# Fitting a nanobody to a cupin domain

The surface this nanobody covers is a patchwork of strands and loops on a cupin domain-containing protein, with aromatic and other hydrophobic side chains lying among charged ones. A script proposes mutations to the nanobody, and each round is compared with the best design so far. Every structure and binding effect here is a computed prediction, with no measurement behind it.

Target sequence: MTNQDDVRSIRAALDSFEEHWSPRRLVSVNDYDVKVAKVQGEFTWHSHPDTDELFLVVSGSLVIQLRDGGGGGPVREVTLRPGEVFVVPRGVQHCPRADAETEIVLFEPRGTVNTGDTPSERTAQLRELD

Starting nanobody: EVQLQASGGGLVQAGGSLRLSCAASRSLDDLFRVGWYRQAPGKQRELVASITTQDKTNYPDSVKGRFAISRDNAENTVYLQMNSLKPEDTAVYYCNTVTLSFNEFWGQGTQVTVSS

Structure prediction before any mutation:
């Protein structure tokens, strides 16, 4: 049941947990999720064959390492500061890294497929509502 | 979608050991992190152990040195070895995962009961 007064705060959501690399779905719009997360350290190299992925930094600094040219090309970096956004194009290998605790927003289609080439596996688990 | 099957719970006397298993429906290389959580009656669910695709482990102080998490990529299974069990370890244990797409999935719980 959707309530038109159900305003969600990015700040309040981020303040409600401490665990790193443990995303929380803030809202959904159409078939996309807006998620928030706290991150520190290095994720892993991966790509999403069918979807673009948006990163927005709320606090801290996020470095997105990228490999162009089908994954064999040179590594380049994009640095995001608070208020900045970047879209990783579908099929581009990337690895986010944060040297200090960084708070981010992610926007991507529900059930986005990971690196490891599992294009048929798509269903997100629906445990966020208890 | 990732399905997680937890097993290995049971009744054990204090000082004893149990090994929990969490079998995943897809390759562990597609999962950024697999973790074990526990929840005792009337308490909040808490992290017990986690392991990443890079084999980085994390334990709270309450179990550090007694519990060990490991993975078997060939069997797509993550294990929690629980040693020197105490009555305070009595809880339902759940495994969960965070995928490379930052989606979280939970398995069904398995009961661990440690008697005095």
């Amino acid at each position: 049941m959707t309530n038109q007064d159900d305003v969600r705060s990015i700040r309040a959501a981020l303040d409600s947990f401490e665990e790193h690399w443990s995303p929380r779905r803030l809202v959904s719009v159409n078939d996309y999720d807006v998620k928030v997360a706290k991150v520190q350290g290095e994720f892993t190299w991966h790509s999403h064959p069918d979807t673009d992925e948006l990163f927005l930094v709320v606090s801290g600094s996020l470095v997105i390492q990228l490999r162009d040219g089908g994954g064999g090309g040179p590594v380049r970096e994009v640095t995001l500061r608070p208020g900045e956004v970047f879209v990783v194009p579908r099929g581009v290998q990337h690895c986010p890294r944060a040297d200090a605790e960084t708070e981010i927003v992610l926007f991507e289609p529900r059930g986005t497929v990971n690196t490891g080439d599992t294009p048929s596996e798509r269903t997100a688990q629906l445990r966020e509502l208890d | 979608e990732v399905q997680l099957q937890a097993s290995g719970g049971g009744l054990v006397q204090a000082g004893g050991s149990l090994r929990l298993s969490c079998a995943a429906s897809r390759s562990l290389d597609d999962l950024f992190r697999v973790g074990w959580y526990r929840q005792a009656p009337g308490k909040q669910r808490e992290l017990v152990a986690s392991i990443t695709t890079q084999d980085k482990t994390n334990y709270p102080d309450s179990v550090k040195g007694r519990f060990a998490i490991s993975r078997d990529n060939a069997e797509n299974t993550v294990y929690l070895q629980m040693n020197s069990l105490k009555p305070e370890d009595t809880a339902v244990y759940y495994c969960n995962t965070v995928t490379l797409s930052f989606n979280e999935f939970w398995g069904q719980g398995t009961q661990v009961t440690v008697s005095s």

Residues are numbered sequentially along each chain, without an antibody numbering scheme. CDR1, CDR2 and CDR3 are the nanobody's binding loops.

## Along CDR3

Round 1: what does T99→L/L100→G do in CDR3?

Result: Predicted binding is greatly reduced, and the variant cannot be placed reliably on the target. Originally T99 only grazes target F43, while L100 rests against target F43, T44 and N114. Glycine removes that hydrophobic side chain and loosens the backbone, a plausible cause, though the other mutation may contribute.

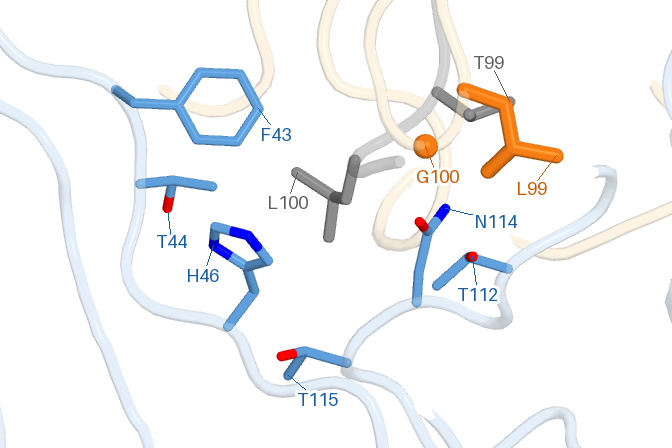
T99→L/L100→G overlaid on the earlier pose near target F43, T44 and N114, with old side chains gray, new ones orange and target residues blue. In every panel, a dashed line is a polar contact in that particular model; the text follows the consensus of the predictions, so the two can differ.

Round 2: how does N103→P/F105→Y fare further along the loop?

Result: The modelled interface deteriorates sharply, with no trustworthy pose. N103 hydrogen-bonds to target K35, and F105 lies against target T123 and A124. Proline cannot make that side-chain bond and also restricts the backbone, but its effect cannot be separated from tyrosine's.

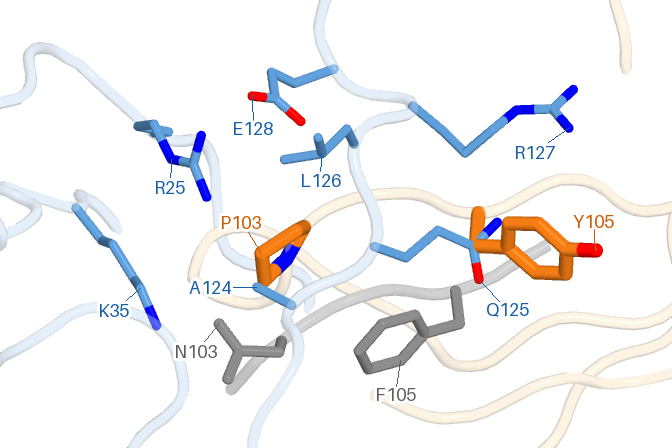
N103→P/F105→Y overlaid on the earlier pose near target K35, A124 and Q125.

Round 3: what about E104→D/F105→N at the end of CDR3?

Result: This variant is predicted to bind more weakly, and its placement is uncertain. E104 merely brushes target Q125, so shortening it costs little obvious contact. Trading the F105 ring for a small amide may sacrifice the packing against target T123 and A124.

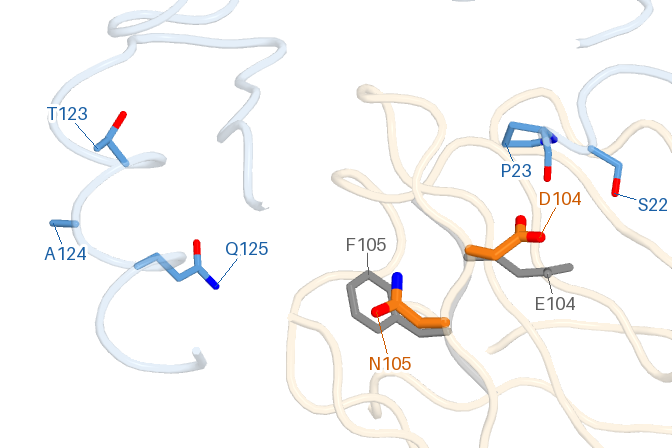
E104→D/F105→N beside target T123, A124 and Q125.

## Polar side chains across the loops

Round 4: what happens with R33→Y/F105→P, spanning CDR1 and CDR3?

Result: Predicted binding falls steeply, and no dependable pose emerges. R33 forms a salt bridge with target E19 and hydrogen-bonds to target S22 and the backbone of H20 and W21. Tyrosine lacks its charge, while proline removes the ring at 105. Either could be responsible.

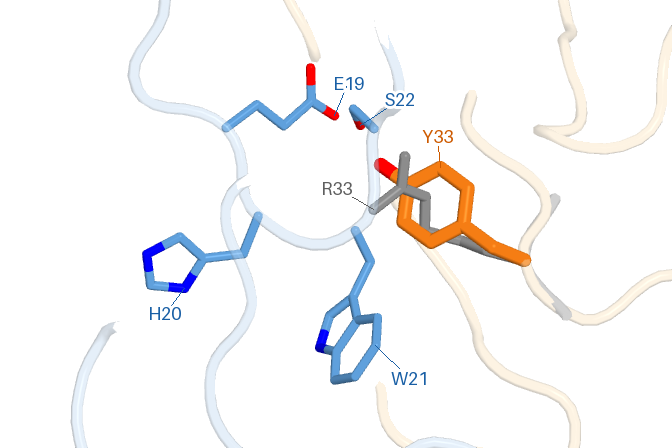
R33→Y overlaid on the earlier pose beside target E19, H20, W21 and S22.

Round 5: what does R33→A do alone?

Result: The nanobody is predicted to bind far more weakly, again without a settled position. Alanine gives up arginine's polar contacts with the target's E19–S22 loop along with most of its bulk. Position 33 matters in the starting design, but this round cannot distinguish the value of charge from that of size.

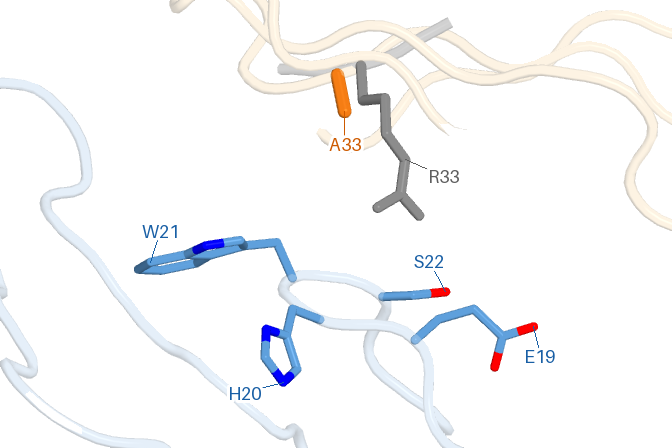
R33→A beside target E19, H20, W21 and S22.

Round 6: how does the single CDR3 mutation N103→W turn out?

Result: The modelled interface deteriorates badly, leaving the pose unresolved. Asparagine's amide can accept a hydrogen bond from target K35, whereas tryptophan's ring is a poor acceptor and needs much more room. Together with round 2, this suggests the site suits a compact polar side chain.

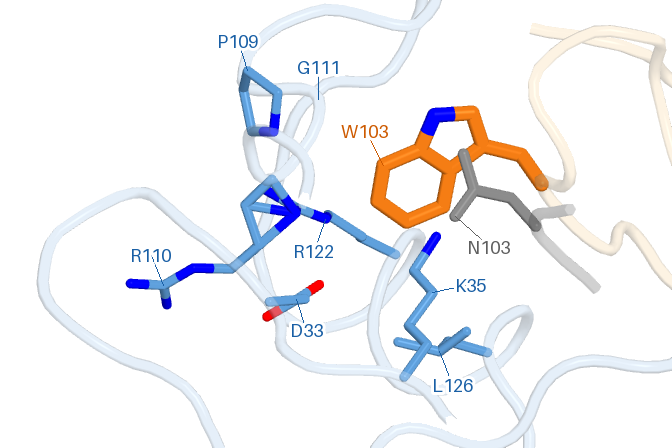
N103→W near target D33, K35 and R110.

Round 7: what follows from D30→N/Q54→Y in CDR1 and CDR2?

Result: Predicted binding is reduced, with no reliable placement. D30 skims target N114, G116 and T118, and Q54 skims target E42, F43 and T44. Such faint contacts do not explain the loss.

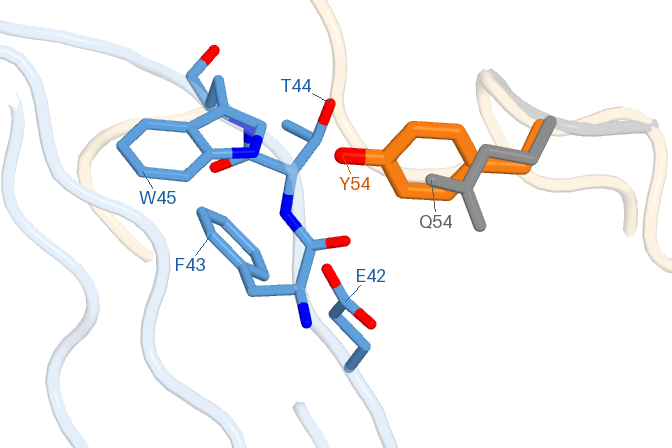
Q54→Y overlaid on the earlier pose near target E42, F43 and T44.

## Around target W21 and F43

Round 8: what comes of F32→Y/F102→L, in CDR1 and CDR3?

Result: Predicted binding is essentially unchanged, although the pose shifts. Y32 meets target W21 and F43 just as phenylalanine does. L102 loses contact with target P23 but retains W21, F43 and L106, plus the backbone hydrogen bond to target K35. Both replacements apparently preserve enough hydrophobic surface.

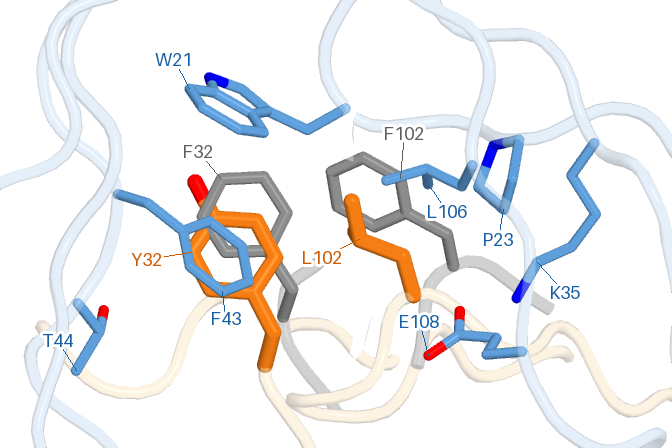
F32→Y/F102→L among target W21, P23, F43 and L106.

Round 9: how does CDR3 respond to L100→M/E104→H?

Result: A large drop in binding is predicted, and the pose is in doubt. Methionine is hydrophobic but unbranched and flexible, so it may fit target F43, T44 and N114 less snugly than leucine. Histidine replaces a glutamate that hardly reaches target Q125. Neither mutation is isolated.

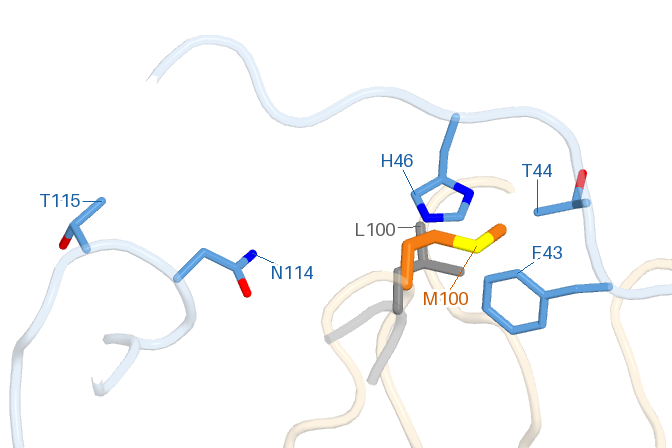
L100→M beside target F43, T44 and N114.

Round 10: what does D30→Y/R33→L do in CDR1?

Result: The variant is predicted to bind more tightly and becomes the best design so far, carrying both mutations forward. The pose shifts. Y30 grazes target D117 in place of aspartate's light contacts, and L33 just reaches target W21. Arginine's salt bridge and hydrogen bonds disappear, as does the bond from framework Y37 to target E19.

Elsewhere, F32 gains packing against target T44, and S101 hydrogen-bonds to target D117 through both backbone and side chain. The benefit may therefore come from reseating the nanobody. Despite rounds 4 and 5, arginine is replaceable, though whether leucine needs Y30 alongside it is untested.

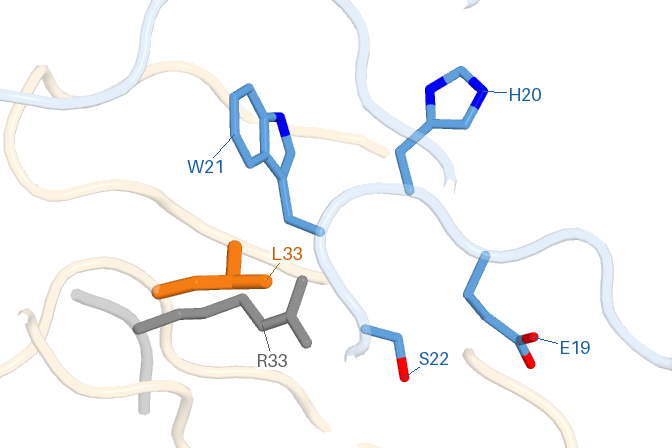
R33→L beside target E19, H20, W21 and S22.

Round 11: how does D29→E/S101→N, in CDR1 and CDR3, compare?

Result: Predicted binding is reduced. The light touch at position 29 moves from target P119 to T123. N101 packs against and hydrogen-bonds to target N114 and D117, but serine's backbone bond to D117 is gone. The larger side chain may displace the loop, although E29 could share the blame.

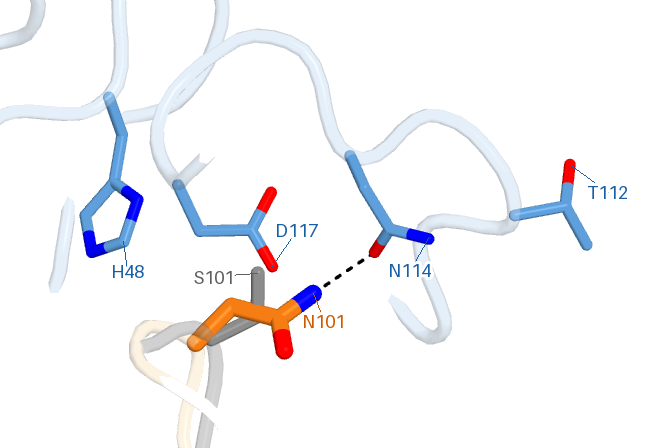
S101→N near target N114 and D117.

Round 12: what happens with F32→Y/F105→M, again in CDR1 and CDR3?

Result: The modelled interface deteriorates severely, and no convincing pose is found. F32 now lies against target W21, F43 and T44, while F105 has no lasting target contact. Y32 is tolerated in round 8, so the new pose may leave less room for its hydroxyl, or F105 may support CDR3's shape. The contacts do not settle it.

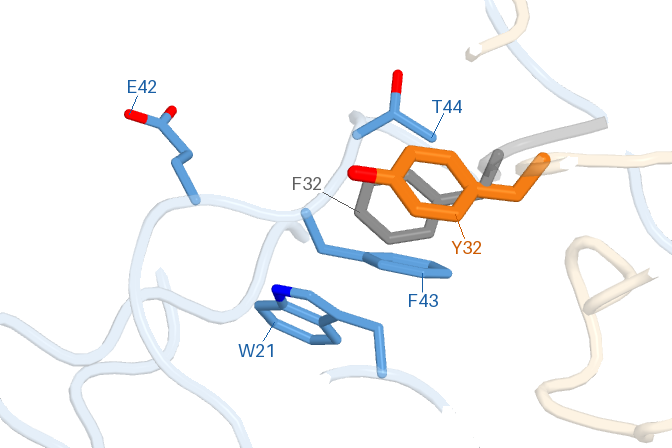
F32→Y beside target W21, F43 and T44.

Round 13: what does F102→W do by itself in CDR3?

Result: Predicted binding is improved, and W102 joins the best design so far. Phenylalanine contacts target W21, P23, A37 and L106. Tryptophan lets go of P23 here but keeps the rest, adding target V39, F43, I104 and E108. The backbone bond to target K35 survives, and a new hydrogen bond reaches target E53.

The larger ring probably fills this mostly hydrophobic pocket more completely, while its NH offers the glutamate a donor that neither phenylalanine nor leucine has. With only one mutation, the credit is clear.

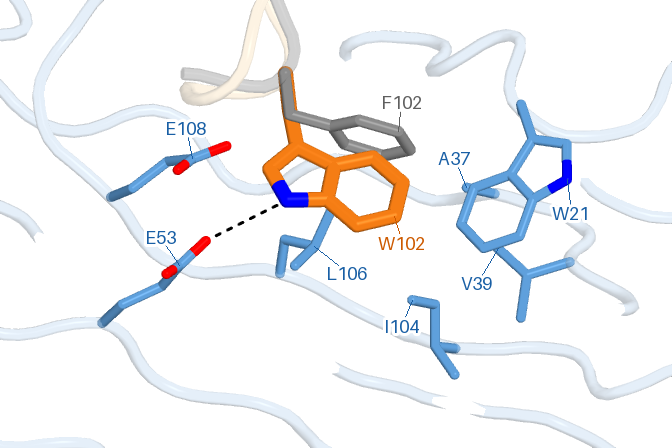
F102→W among target W21, A37, V39, E53, I104 and L106.

## The rim of the interface

Round 14: what is the effect of R26→S/D29→N in CDR1?

Result: Predicted binding stays about level, and the pair is not kept. Neither residue at 26 holds a steady target contact. D29 rests on target P119 but sits near the like-charged target E121, whereas N29 engages neither. Lost packing and relieved repulsion may cancel, or both may be minor.

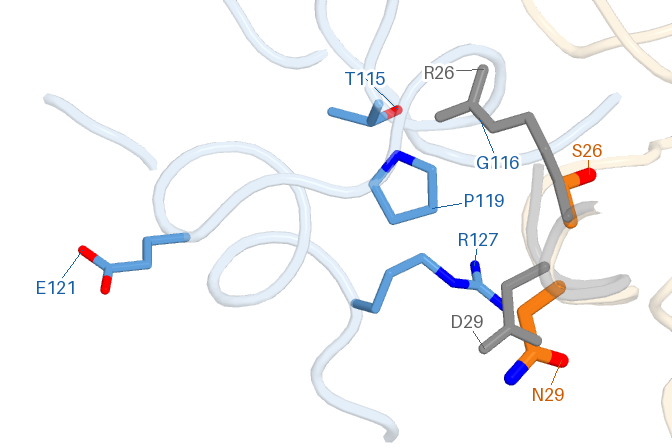
R26→S/D29→N near target P119 and E121.

Round 15: how does T53→V/E104→L fare, in CDR2 and CDR3?

Result: The modelled interface improves, and both mutations are kept. T53 only brushes target T44, but V53 packs against it and forms a backbone hydrogen bond to target R122. E104 skims target S22, while L104 settles against target P23. Nonpolar side chains plausibly suit these partly covered spots because they shed water more easily. Their separate contributions are unknown.

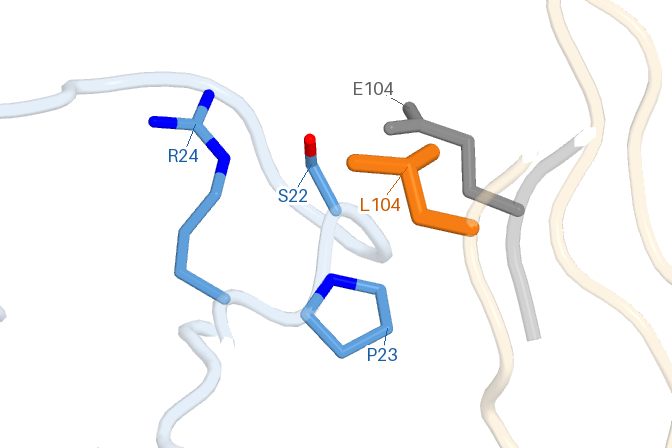
E104→L beside target S22, P23 and R24.

## The whole interface

The best design overall carries D30→Y/R33→L/T53→V/F102→W/E104→L. It is predicted to bind far more tightly than the starting nanobody, though confidence in its modelled interface is only moderate.

Final nanobody: EVQLQASGGGLVQAGGSLRLSCAASRSLDYLFLVGWYRQAPGKQRELVASITVQDKTNYPDSVKGRFAISRDNAENTVYLQMNSLKPEDTAVYYCNTVTLSWNLFWGQGTQVTVSS

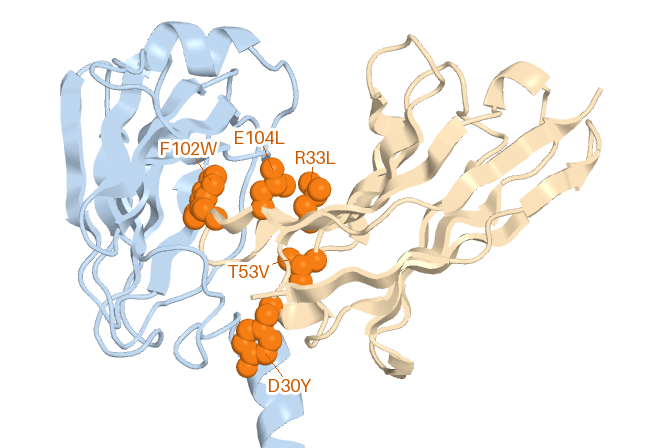
The final complex, with the target pale blue, the nanobody pale orange and side chains that differ from the start shown as orange spheres.

## What this target wants

Above all, the predictions favor a large aromatic side chain with a hydrogen-bond donor at nanobody position 102. Tryptophan there occupies the pocket lined by target W21, A37, V39, F43, F55, I104 and L106, and bonds to target E53.

Around it, they favor hydrophobic side chains: F32 against target W21, F43 and T44, L100 against target F43, H46 and P119, V53 on target T44, and L104 on target P23. In the final model, Y30 also covers target P119 and L33 covers target W21. Support for these choices comes from contacts and paired mutations, so it is less direct.

Compact polar residues are favored on either side of the tryptophan, with S101 bonding to target D117 and N103 to target K35. The backbone at 101 and 102 also holds that lysine.

The predictions argue against tryptophan at 103 and against alanine at 33 in the starting design. They also counsel caution with proline or glycine in CDR3 and with replacing L100 or F105, though those changes only appear in pairs. Even a prominent salt bridge can be worth giving up when the whole nanobody is predicted to sit better without it.